Biochemist: The target is a curlin associated repeat-containing protein from Pontibacter.

Target sequence: MKKNLFFAAAFMLMAGGAMAQSNNSNVMQSGTNHSANIAQAGSMNDSYVEQSNDNNSATVDQDGDNNTSSVYQIMDAFDNTTTATQTGDDNSAMQQQGADAVGNRADIVQDGDGNSAEQYQTFSSYENAASIDQTGEGNSALQAQSFTSAYNSATITQVGEINDAEQEQTNISLGNTATISQDGYWNWGYQYQNNISALNTATITQVGDVNDAYQYQEDLSGFNTATIMQEGDYNYANQDQSFLSGDNMASISQTGNGNIGYQTQSLGGDLSATLTQTGNDNYSSQTQSGLSHTSTVTQSGGMNSAVVQQGN

Starting minibinder: MTEKEKEQAELVKKLQDKAQELYDVFKDLLDDIKENHGDKNHDEIVKQVEDAFDKAWDEVKEVFGN

Folding the sequences together gives this model.
């Protein structure tokens, strides 16, 4: 009996000390005029910062347990800035600014448990801004501003649980704005501003559960506005302003459950599509091409169906 | 020239004007990068953008019977 008590006391002392001081940091700097600031409170937090070339700044602040942050400002990286602030447990942050990355900013704020955030400003990325703010549990966010991407803004705000957001501004993407705001459970938001995309605005707002939203502004797309607002559950919205789309406006507002909306604007300009669905299981599809067409669909109640096709 | 052929030609011209406007915006933004951050790879990026616009516009023309 006394022998067992001594052994148990020794074990608890070793365990207590290890947890209190098991944080890890690794900073590798080469080149000129870099700044890396790491602060770790709690236990089992891990931080890695690698900086090369010139004038890169990284700040990591971890407060909790088992948080992971990795920063890569390498392979022709100049004048880039990252911040990562993790409060809580099991949060993961990854920030890459490299392979010809100049003047970019990437910020991550995670408050809660098991949130995952990734930001890529890589392969010719210039003057881009990426921001992820996650509050809650198991939220996932990814932002890519790559392959000739410049003056783009990407913002994700997630509140709740298991929300999933992705933003891509890649393959010749200039001056685009992408914004996703999710508040609820298992919402999916996805924005593409790729393949010759300029001065487009894409906005997704989801409040509720299991809402899906997709926006595409690709393939010779410029000066377009796409807005999705979903409040309720199981709503689906898809907006496509691609394949020569200029000065087009697409707006979907869904309040209720199981509503489905499609808007497609291509080979055209000065097009306007507005969809308002209130109630449940309403379906609408608006397809426009050519110039200066306007389509407005308003549905209330349930299980209504509208299909609009306009062209030249 | 028929009425429909004239209408299609006017549409194609207006779509070409919008594509040109987009190209001009890309040039202005790329020139701004050079002015603010130096000219590393600027000529190569401009050529890539020009080639991509030419390719994309050729695909659009194919839809209109090229």
């Amino acid at each position: 009996m006394k022998k067992n008590l001594f052994f148990a006391a020794a074990f608890m002392l070793m365990a207590g000390g290890a947890m209190a001081q098991s944080n890890n940091s690794n900073v590798m700097q080469s080149g000129t005029n870099h700044s890396a600031n790491i602060a770790q409170a709690g236990s089992m937090n891990d931080s890695y910062v690698e900086q090369s070339n010139d004038n890169n700044s990284a700040t990591v602040d971890q407060d909790g347990d088992n948080n992971t942050s990795s920063v890569y400002q390498i392979m022709d990286a100049f004048d880039n800035t990252t911040t990562a602030t993790q409060t809580g447990d099991d949060n993961s942050a990854m920030q890459q600014q490299g392979a010809d990355a100049v003047g970019n900013r990437a910020d991550i704020v995670q408050d809660g448990d098991g949130n995952s955030a990734e930001q890529y400003q890589t392969f010719s990325s210039y003057e881009n801004a990426a921001s992820i703010d996650q509050t809650g549990e198991g939220n996932s966010a990814l932002q890519a501003q790559s392959f000739t991407s410049a003056y783009n803004s990407a913002t994700i705000t997630q509140v709740g649980e298991i929300n999933d957001a992705e933003q891509e501004q890649t393959n010749i993407s200039l001056g685009n704005t992408a914004t996703i705001s999710q508040d609820g459970y298992w919402n999916w938001g996805y924005q593409y501003q790729n393949n010759i995309s300029a001065l487009n605005t894409a906005t997704i707002t989801q409040v509720g559960d299991v809402n899906d939203a997709y926006q595409y502004q690709e393939d010779l797309s410029g000066f377009n506005t796409a807005t999705i607002m979903q409040e309720g559950d199981y709503n689906y919205a898809n907006q496509d302003q691609s394949f020569l789309s200029g000065d087009n406006m697409a707006s979907i507002s869904q309040t209720g459950n199981g509503n489905i909306g499609y808007q497609t604007q291509s080979l055209g300009g000065d097009l306007s599509a507005t969809l308002t669905q209130t109630g449940n299981d309403n379906y609408s599809s608006q397809t426009q091409s050519g110039l200066s067409h306007t389509s407005t669909v308003t549905q209330s109640g349930g299980m209504n169906s509208a299909v609009v096709q306009q062209g030249n | 020239m028929t009425e429909k052929e004239k209408e299609q030609a006017e549409l194609v011209k207006k779509l070409q004007d919008k594509a040109q406007e987009l190209y001009d915006v890309f040039k202005d933004l790329l020139d701004d990068i050079k002015e603010n951050h130096g000219d590393k790879n600027h000529d190569e990026i401009v050529k890539q953008v020009e080639d991509a616009f030419d390719k994309a516009w050729d695909e659009v023309k194919e839809v209109f019977g090229n």

All structures and effects discussed here are computed, and none is measured by experiment.

What does E59K do in the binder's second helix?

Structural biologist: It is predicted to improve binding greatly. Glu59 only grazes the target's Phe243, whereas lysine packs against Phe243 and Leu267, probably because its longer hydrocarbon stem suits those hydrophobic side chains. Other contacts shift too: the binder's Leu15 moves from Leu244, Leu267 and Gly268 to Leu291, and its Leu30 reaches Leu174. This variant becomes the parent sequence.

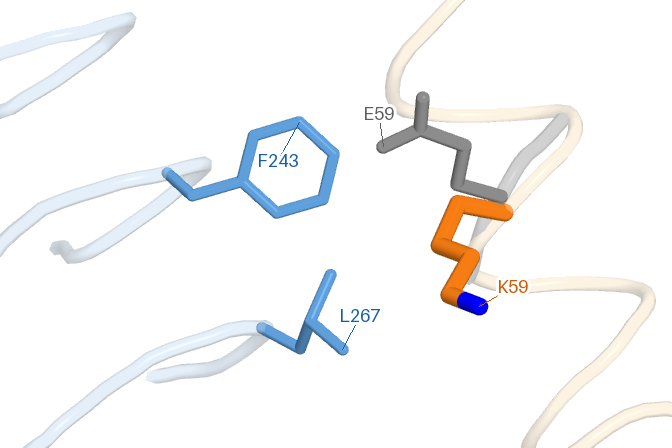
E59K beside target Phe243 and Leu267, with the old binder laid onto the new pose; in close-ups the old side chain is gray, the new one orange and target residues blue. Each close-up shows one of several predicted models, with close polar atoms joined by dashes; a bond that most other predictions lack is treated as absent in the text.

Biochemist: How does L30V, in the first helix, compare with that parent?

Structural biologist: It is predicted to be highly damaging. Leu30 rests on the target's Leu174, which the shorter valine hardly reaches. The binder's Phe53 and Ala56 also lose Leu244, suggesting that the shortening alters how both helices sit. Leucine stays.

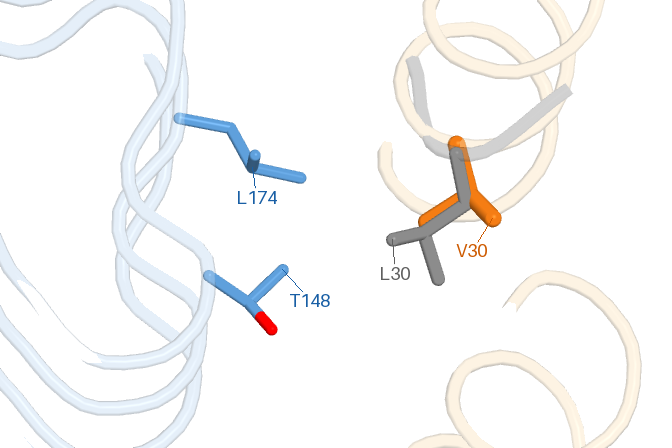
L30V with target Thr148 and Leu174.

Biochemist: What about N36F, near the end of that helix?

Structural biologist: This edit is predicted to impair binding. Asn36 just brushes the target's Tyr151, while phenylalanine packs on Val102 and Tyr126. However, the binder's His37 loses Val102 and its hydrogen bond to Glu127, and Asp32 loses its hydrogen bond to Tyr151. The ring seems to displace more useful interactions than it adds, so Asn36 is kept.

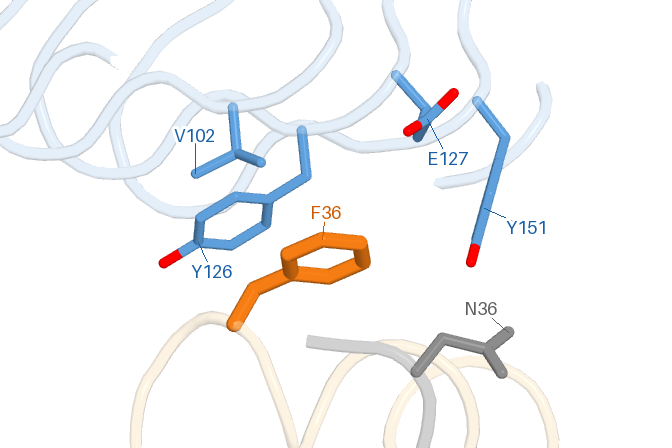
N36F with target Val102, Tyr126, Glu127 and Tyr151, the old binder laid onto the new pose.

Biochemist: And D32V, one turn earlier?

Structural biologist: The prediction is that it impairs binding. Valine packs on the target's Tyr151 but cannot hydrogen-bond to it as aspartate does. The binder's Asn36 picks up a bond to that tyrosine, yet Ile33 loses its packing there and His37 its bond to Glu127. Aspartate, which is retained, may help organize this end of the interface.

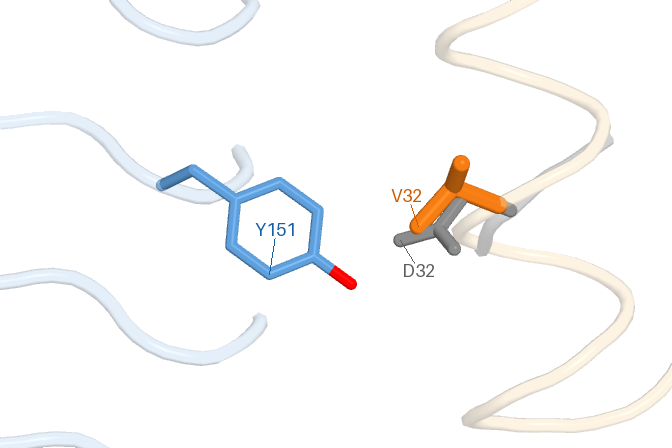
D32V with target Tyr151.

Biochemist: What happens with L22V, midway along the first helix?

Structural biologist: It is predicted to impair binding severely. Leu22 lies against the target's Gly222 and Phe223, while valine only skims Leu220, Gly222 and Gly246. Glycines have no side chain to meet the binder halfway, so reach probably matters here. The parent sequence is unchanged.

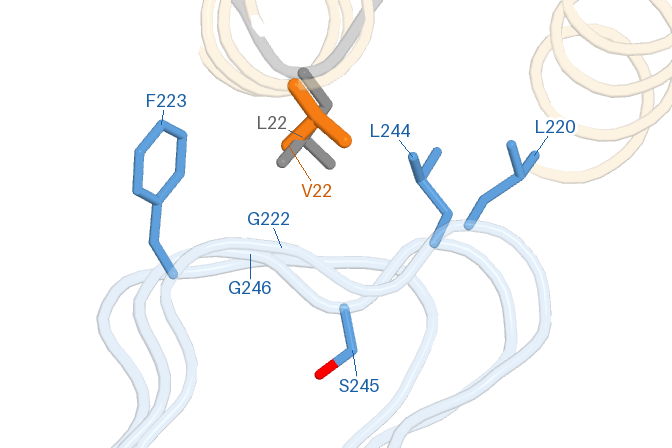
L22V with target Leu220, Gly222, Phe223 and Gly246.

Biochemist: How does F64L fare, near the binder's C-terminus?

Structural biologist: It is predicted to be very damaging. Phe64 covers the target's Ser289, Gly290 and Asn312, and a flat ring may suit that stretch of small and polar residues. The leucine variant has no reliable placement on the target, so I cannot say what replaces those contacts. Phe64 remains.

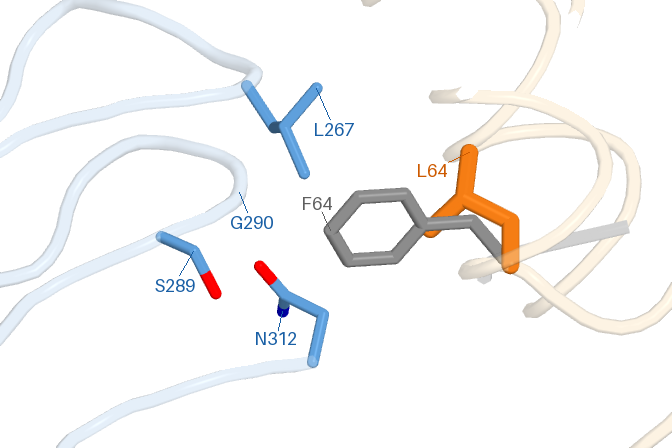
F64L with target Leu267, Ser289, Gly290 and Asn312, the variant laid onto the earlier design's pose.

Biochemist: Back in the first helix, what is the effect of V25W?

Structural biologist: Binding is predicted to be greatly impaired. Val25 fits against the target's Leu199 and Phe223. Tryptophan may be too bulky for that space, though the modelled complex is too uncertain to show it. Valine is kept.

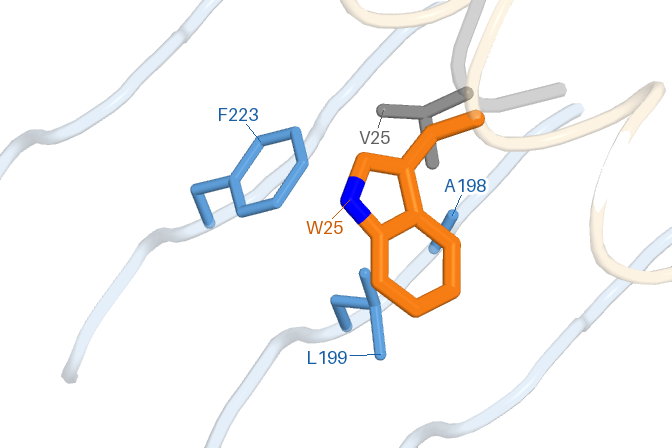
V25W with target Ala198, Leu199 and Phe223.

Biochemist: And L11V, toward the start of that helix?

Structural biologist: That is also predicted to be highly damaging. Leu11 touches the target's Leu291 and Asn312, but valine holds only Asn312. The binder's Phe53 loses Leu244 and its Phe64 loses Ser289 as well. Valine branches close to the backbone and is probably too short for Leu291, so the edit is dropped.

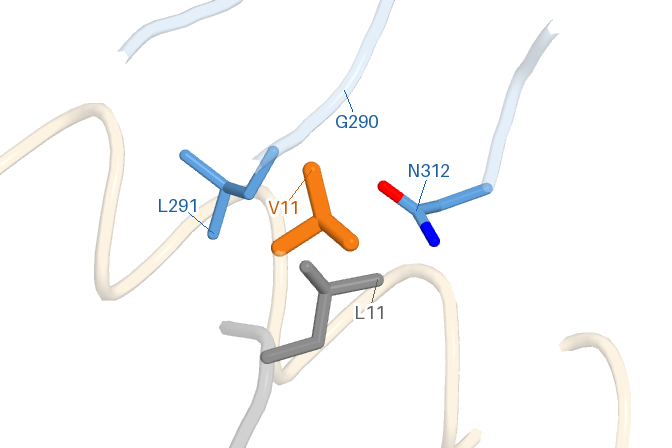
L11V with target Gly290, Leu291 and Asn312.

Biochemist: Returning to position 22, what does L22Y do?

Structural biologist: It is predicted to impair binding, though less than valine does. Tyrosine keeps the target's Phe223, packs on Gly246, and hydrogen-bonds to Asp247 and the Gly246 backbone. It gives up Gly222, however, and the binder's Lys40 loses a salt bridge to Asp100. Both replacements loosen the contact with Gly222, suggesting that leucine's fit matters more than added hydrogen bonds. Leu22 stays.

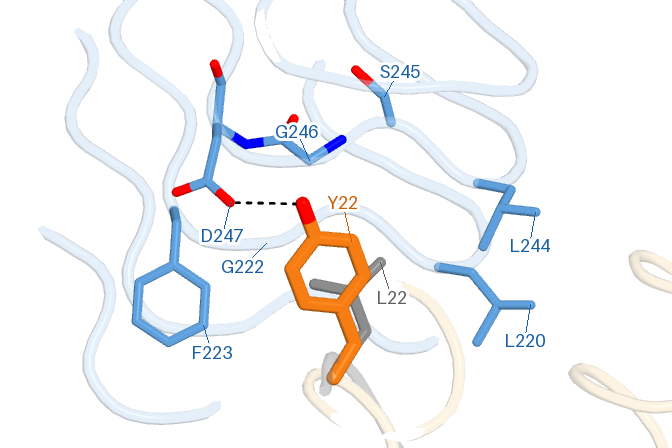
L22Y with target Gly222, Phe223, Gly246 and Asp247.

Biochemist: What about L11N?

Structural biologist: This variant is predicted to be damaging, but less so than L11V. Asparagine keeps the target's Leu291 and loses Asn312, the reverse of valine, and the binder's Phe64 again loses Ser289. Asparagine resembles leucine in shape but is polar, which probably makes it a poorer partner for Leu291. Only leucine spans both target residues, and it is retained.

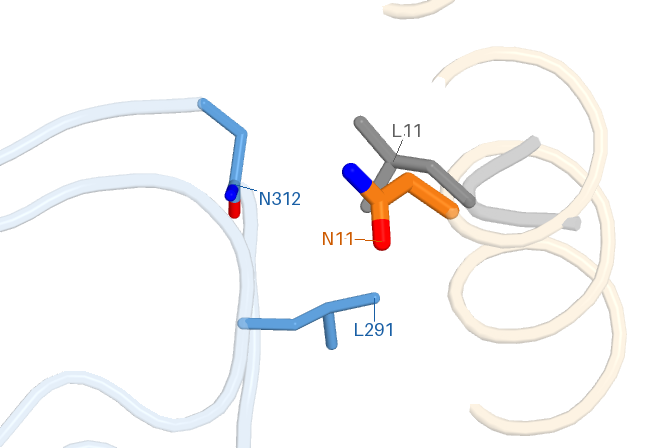
L11N with target Leu291 and Asn312.

Biochemist: One turn along, how does L15D do?

Structural biologist: It is predicted to impair binding greatly. Leu15 packs on the target's Leu291, and aspartate would put a charge against that hydrophobic surface, where shedding water is costly. That is an inference, since no dependable pose emerges for the variant. The parent sequence stands.

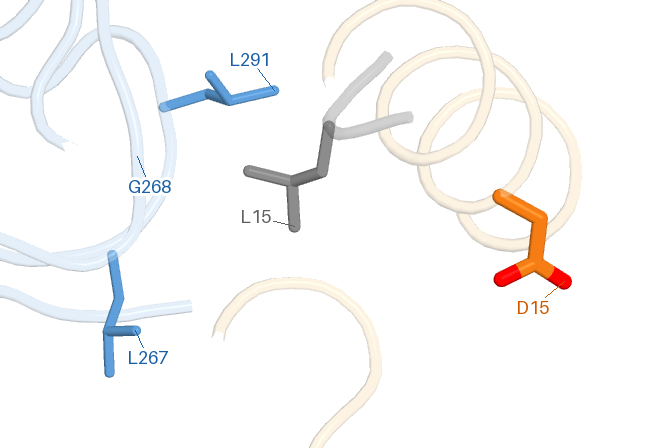
L15D with target Leu267, Gly268 and Leu291, the variant laid onto the earlier design's pose.

Biochemist: What does F53R do in the second helix?

Structural biologist: It is predicted to be highly advantageous. Phe53 packs on the target's Leu220 and Leu244, while arginine makes only glancing contact with Leu220, and the binder's Ala52 loses Leu220 too. Arginine's own contacts therefore don't explain the gain. In the first helix, Ala19 now meets Leu244 and Leu15 adds Gly268 and Gly290, so removing the ring may let that helix settle closer. This becomes the parent sequence, carrying E59K and F53R.

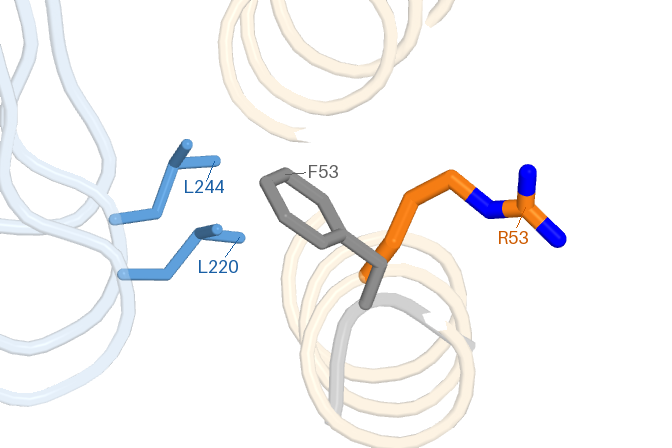
F53R with target Leu220 and Leu244.

Biochemist: Against this parent, how does F64Y compare?

Structural biologist: It is predicted to be tolerated, with essentially no change. Tyrosine still packs on the target's Asn312, and forms hydrogen bonds to Ser289 and the Gly290 backbone where phenylalanine simply packs. Taken with F64L, this suggests that the aromatic ring is what counts. With no gain, Phe64 is kept.

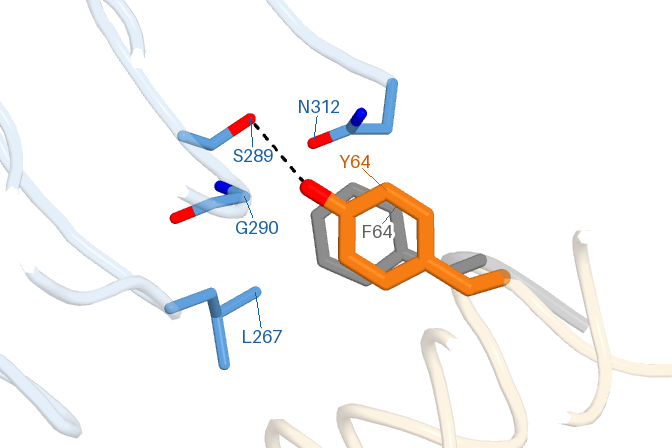
F64Y with target Leu267, Ser289, Gly290 and Asn312.

Biochemist: And A56G, also in the second helix?

Structural biologist: Predicted binding is about the same. Ala56 rests on the target's Leu244, and glycine is left with only a faint contact, so the methyl group appears to contribute little. The edit is not carried forward.

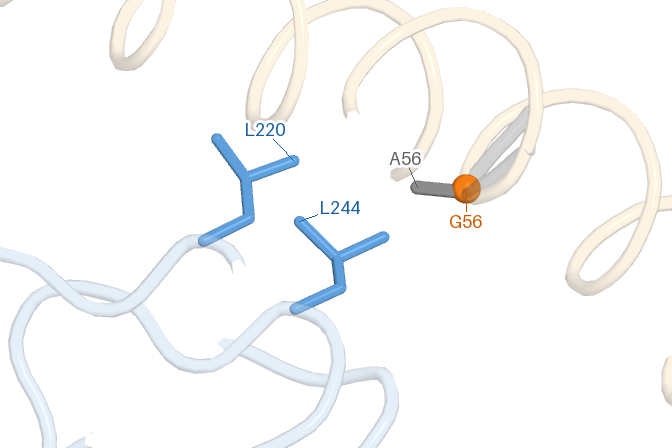
A56G with target Leu220 and Leu244.

Biochemist: What about the charge reversal K13E in the first helix?

Structural biologist: It is predicted to be neutral. Neither lysine nor glutamate makes a lasting contact with the target here, which probably explains the indifference to charge. The binder's Leu29 trades Leu199 for Tyr151 without evident consequence. Lys13 stays.

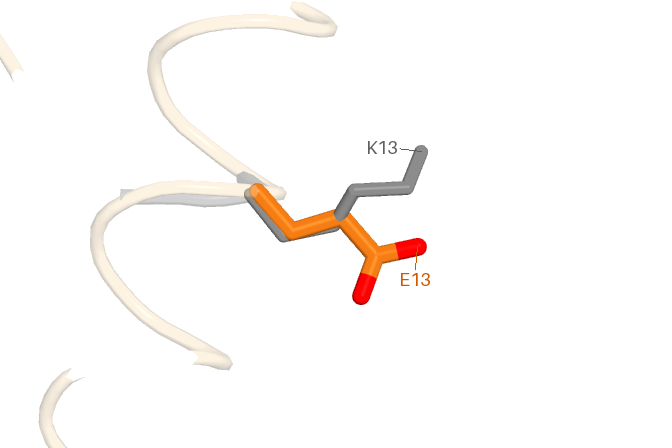
K13E, with no target residue close enough to be drawn.

Biochemist: And K18F, in the same helix?

Structural biologist: That edit is predicted to impair binding. Lys18 forms salt bridges with the target's Asp247 and Asp270. Phenylalanine packs on Leu244 and Gly246 instead, which apparently cannot make up for leaving those acids without their positive partner. Lysine is retained.

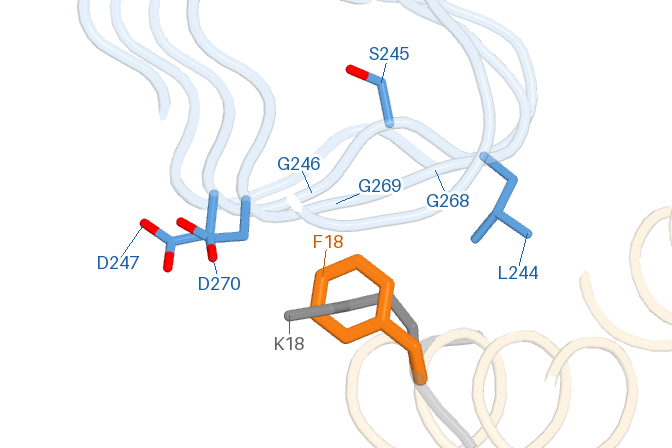
K18F with target Leu244, Gly246, Asp247 and Asp270.

Biochemist: Which design is best overall?

Structural biologist: The one carrying E59K and F53R. It is predicted to bind far better than the starting design, and its interface is modelled with confidence.

Final sequence: MTEKEKEQAELVKKLQDKAQELYDVFKDLLDDIKENHGDKNHDEIVKQVEDARDKAWDKVKEVFGN

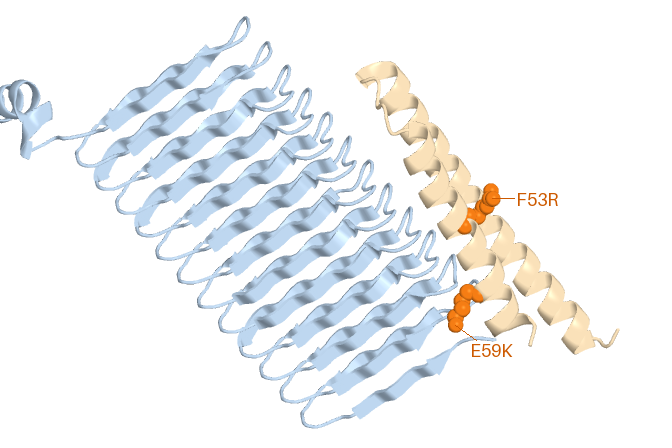
The whole final complex, with the target pale blue, the binder pale orange and the side chains that differ from the start as orange spheres.

Biochemist: What does this target want from a binder?

Structural biologist: The predictions favor well-fitted hydrophobic side chains laid across its loops. In the binder's first helix, that means leucine at 11 and 15 against the target's Leu291, at 22 against Gly222 and Phe223, and at 30 against Leu174, with a compact valine at 25 beside Phe223. The binder's Phe26 and Ile33 also pack broadly, though no variant tests them.

They favor polar groups where the target offers partners: binder Lys18 for Asp247 and Asp270, Asp32 for Tyr151, and His37 for Glu127. In the second helix, they prefer lysine to glutamate at 59 beside the target's Leu267, arginine to phenylalanine at 53, and an aromatic ring at 64 over Ser289, Gly290 and Asn312. Positions 13 and 56 tolerate the edits tried.

The predictions argue against shortening the leucines at 11, 22 and 30, making 11 or 15 polar, adding bulky rings at 22, 25 or 36, and trading the polar interactions at 18 and 32 for hydrophobic packing.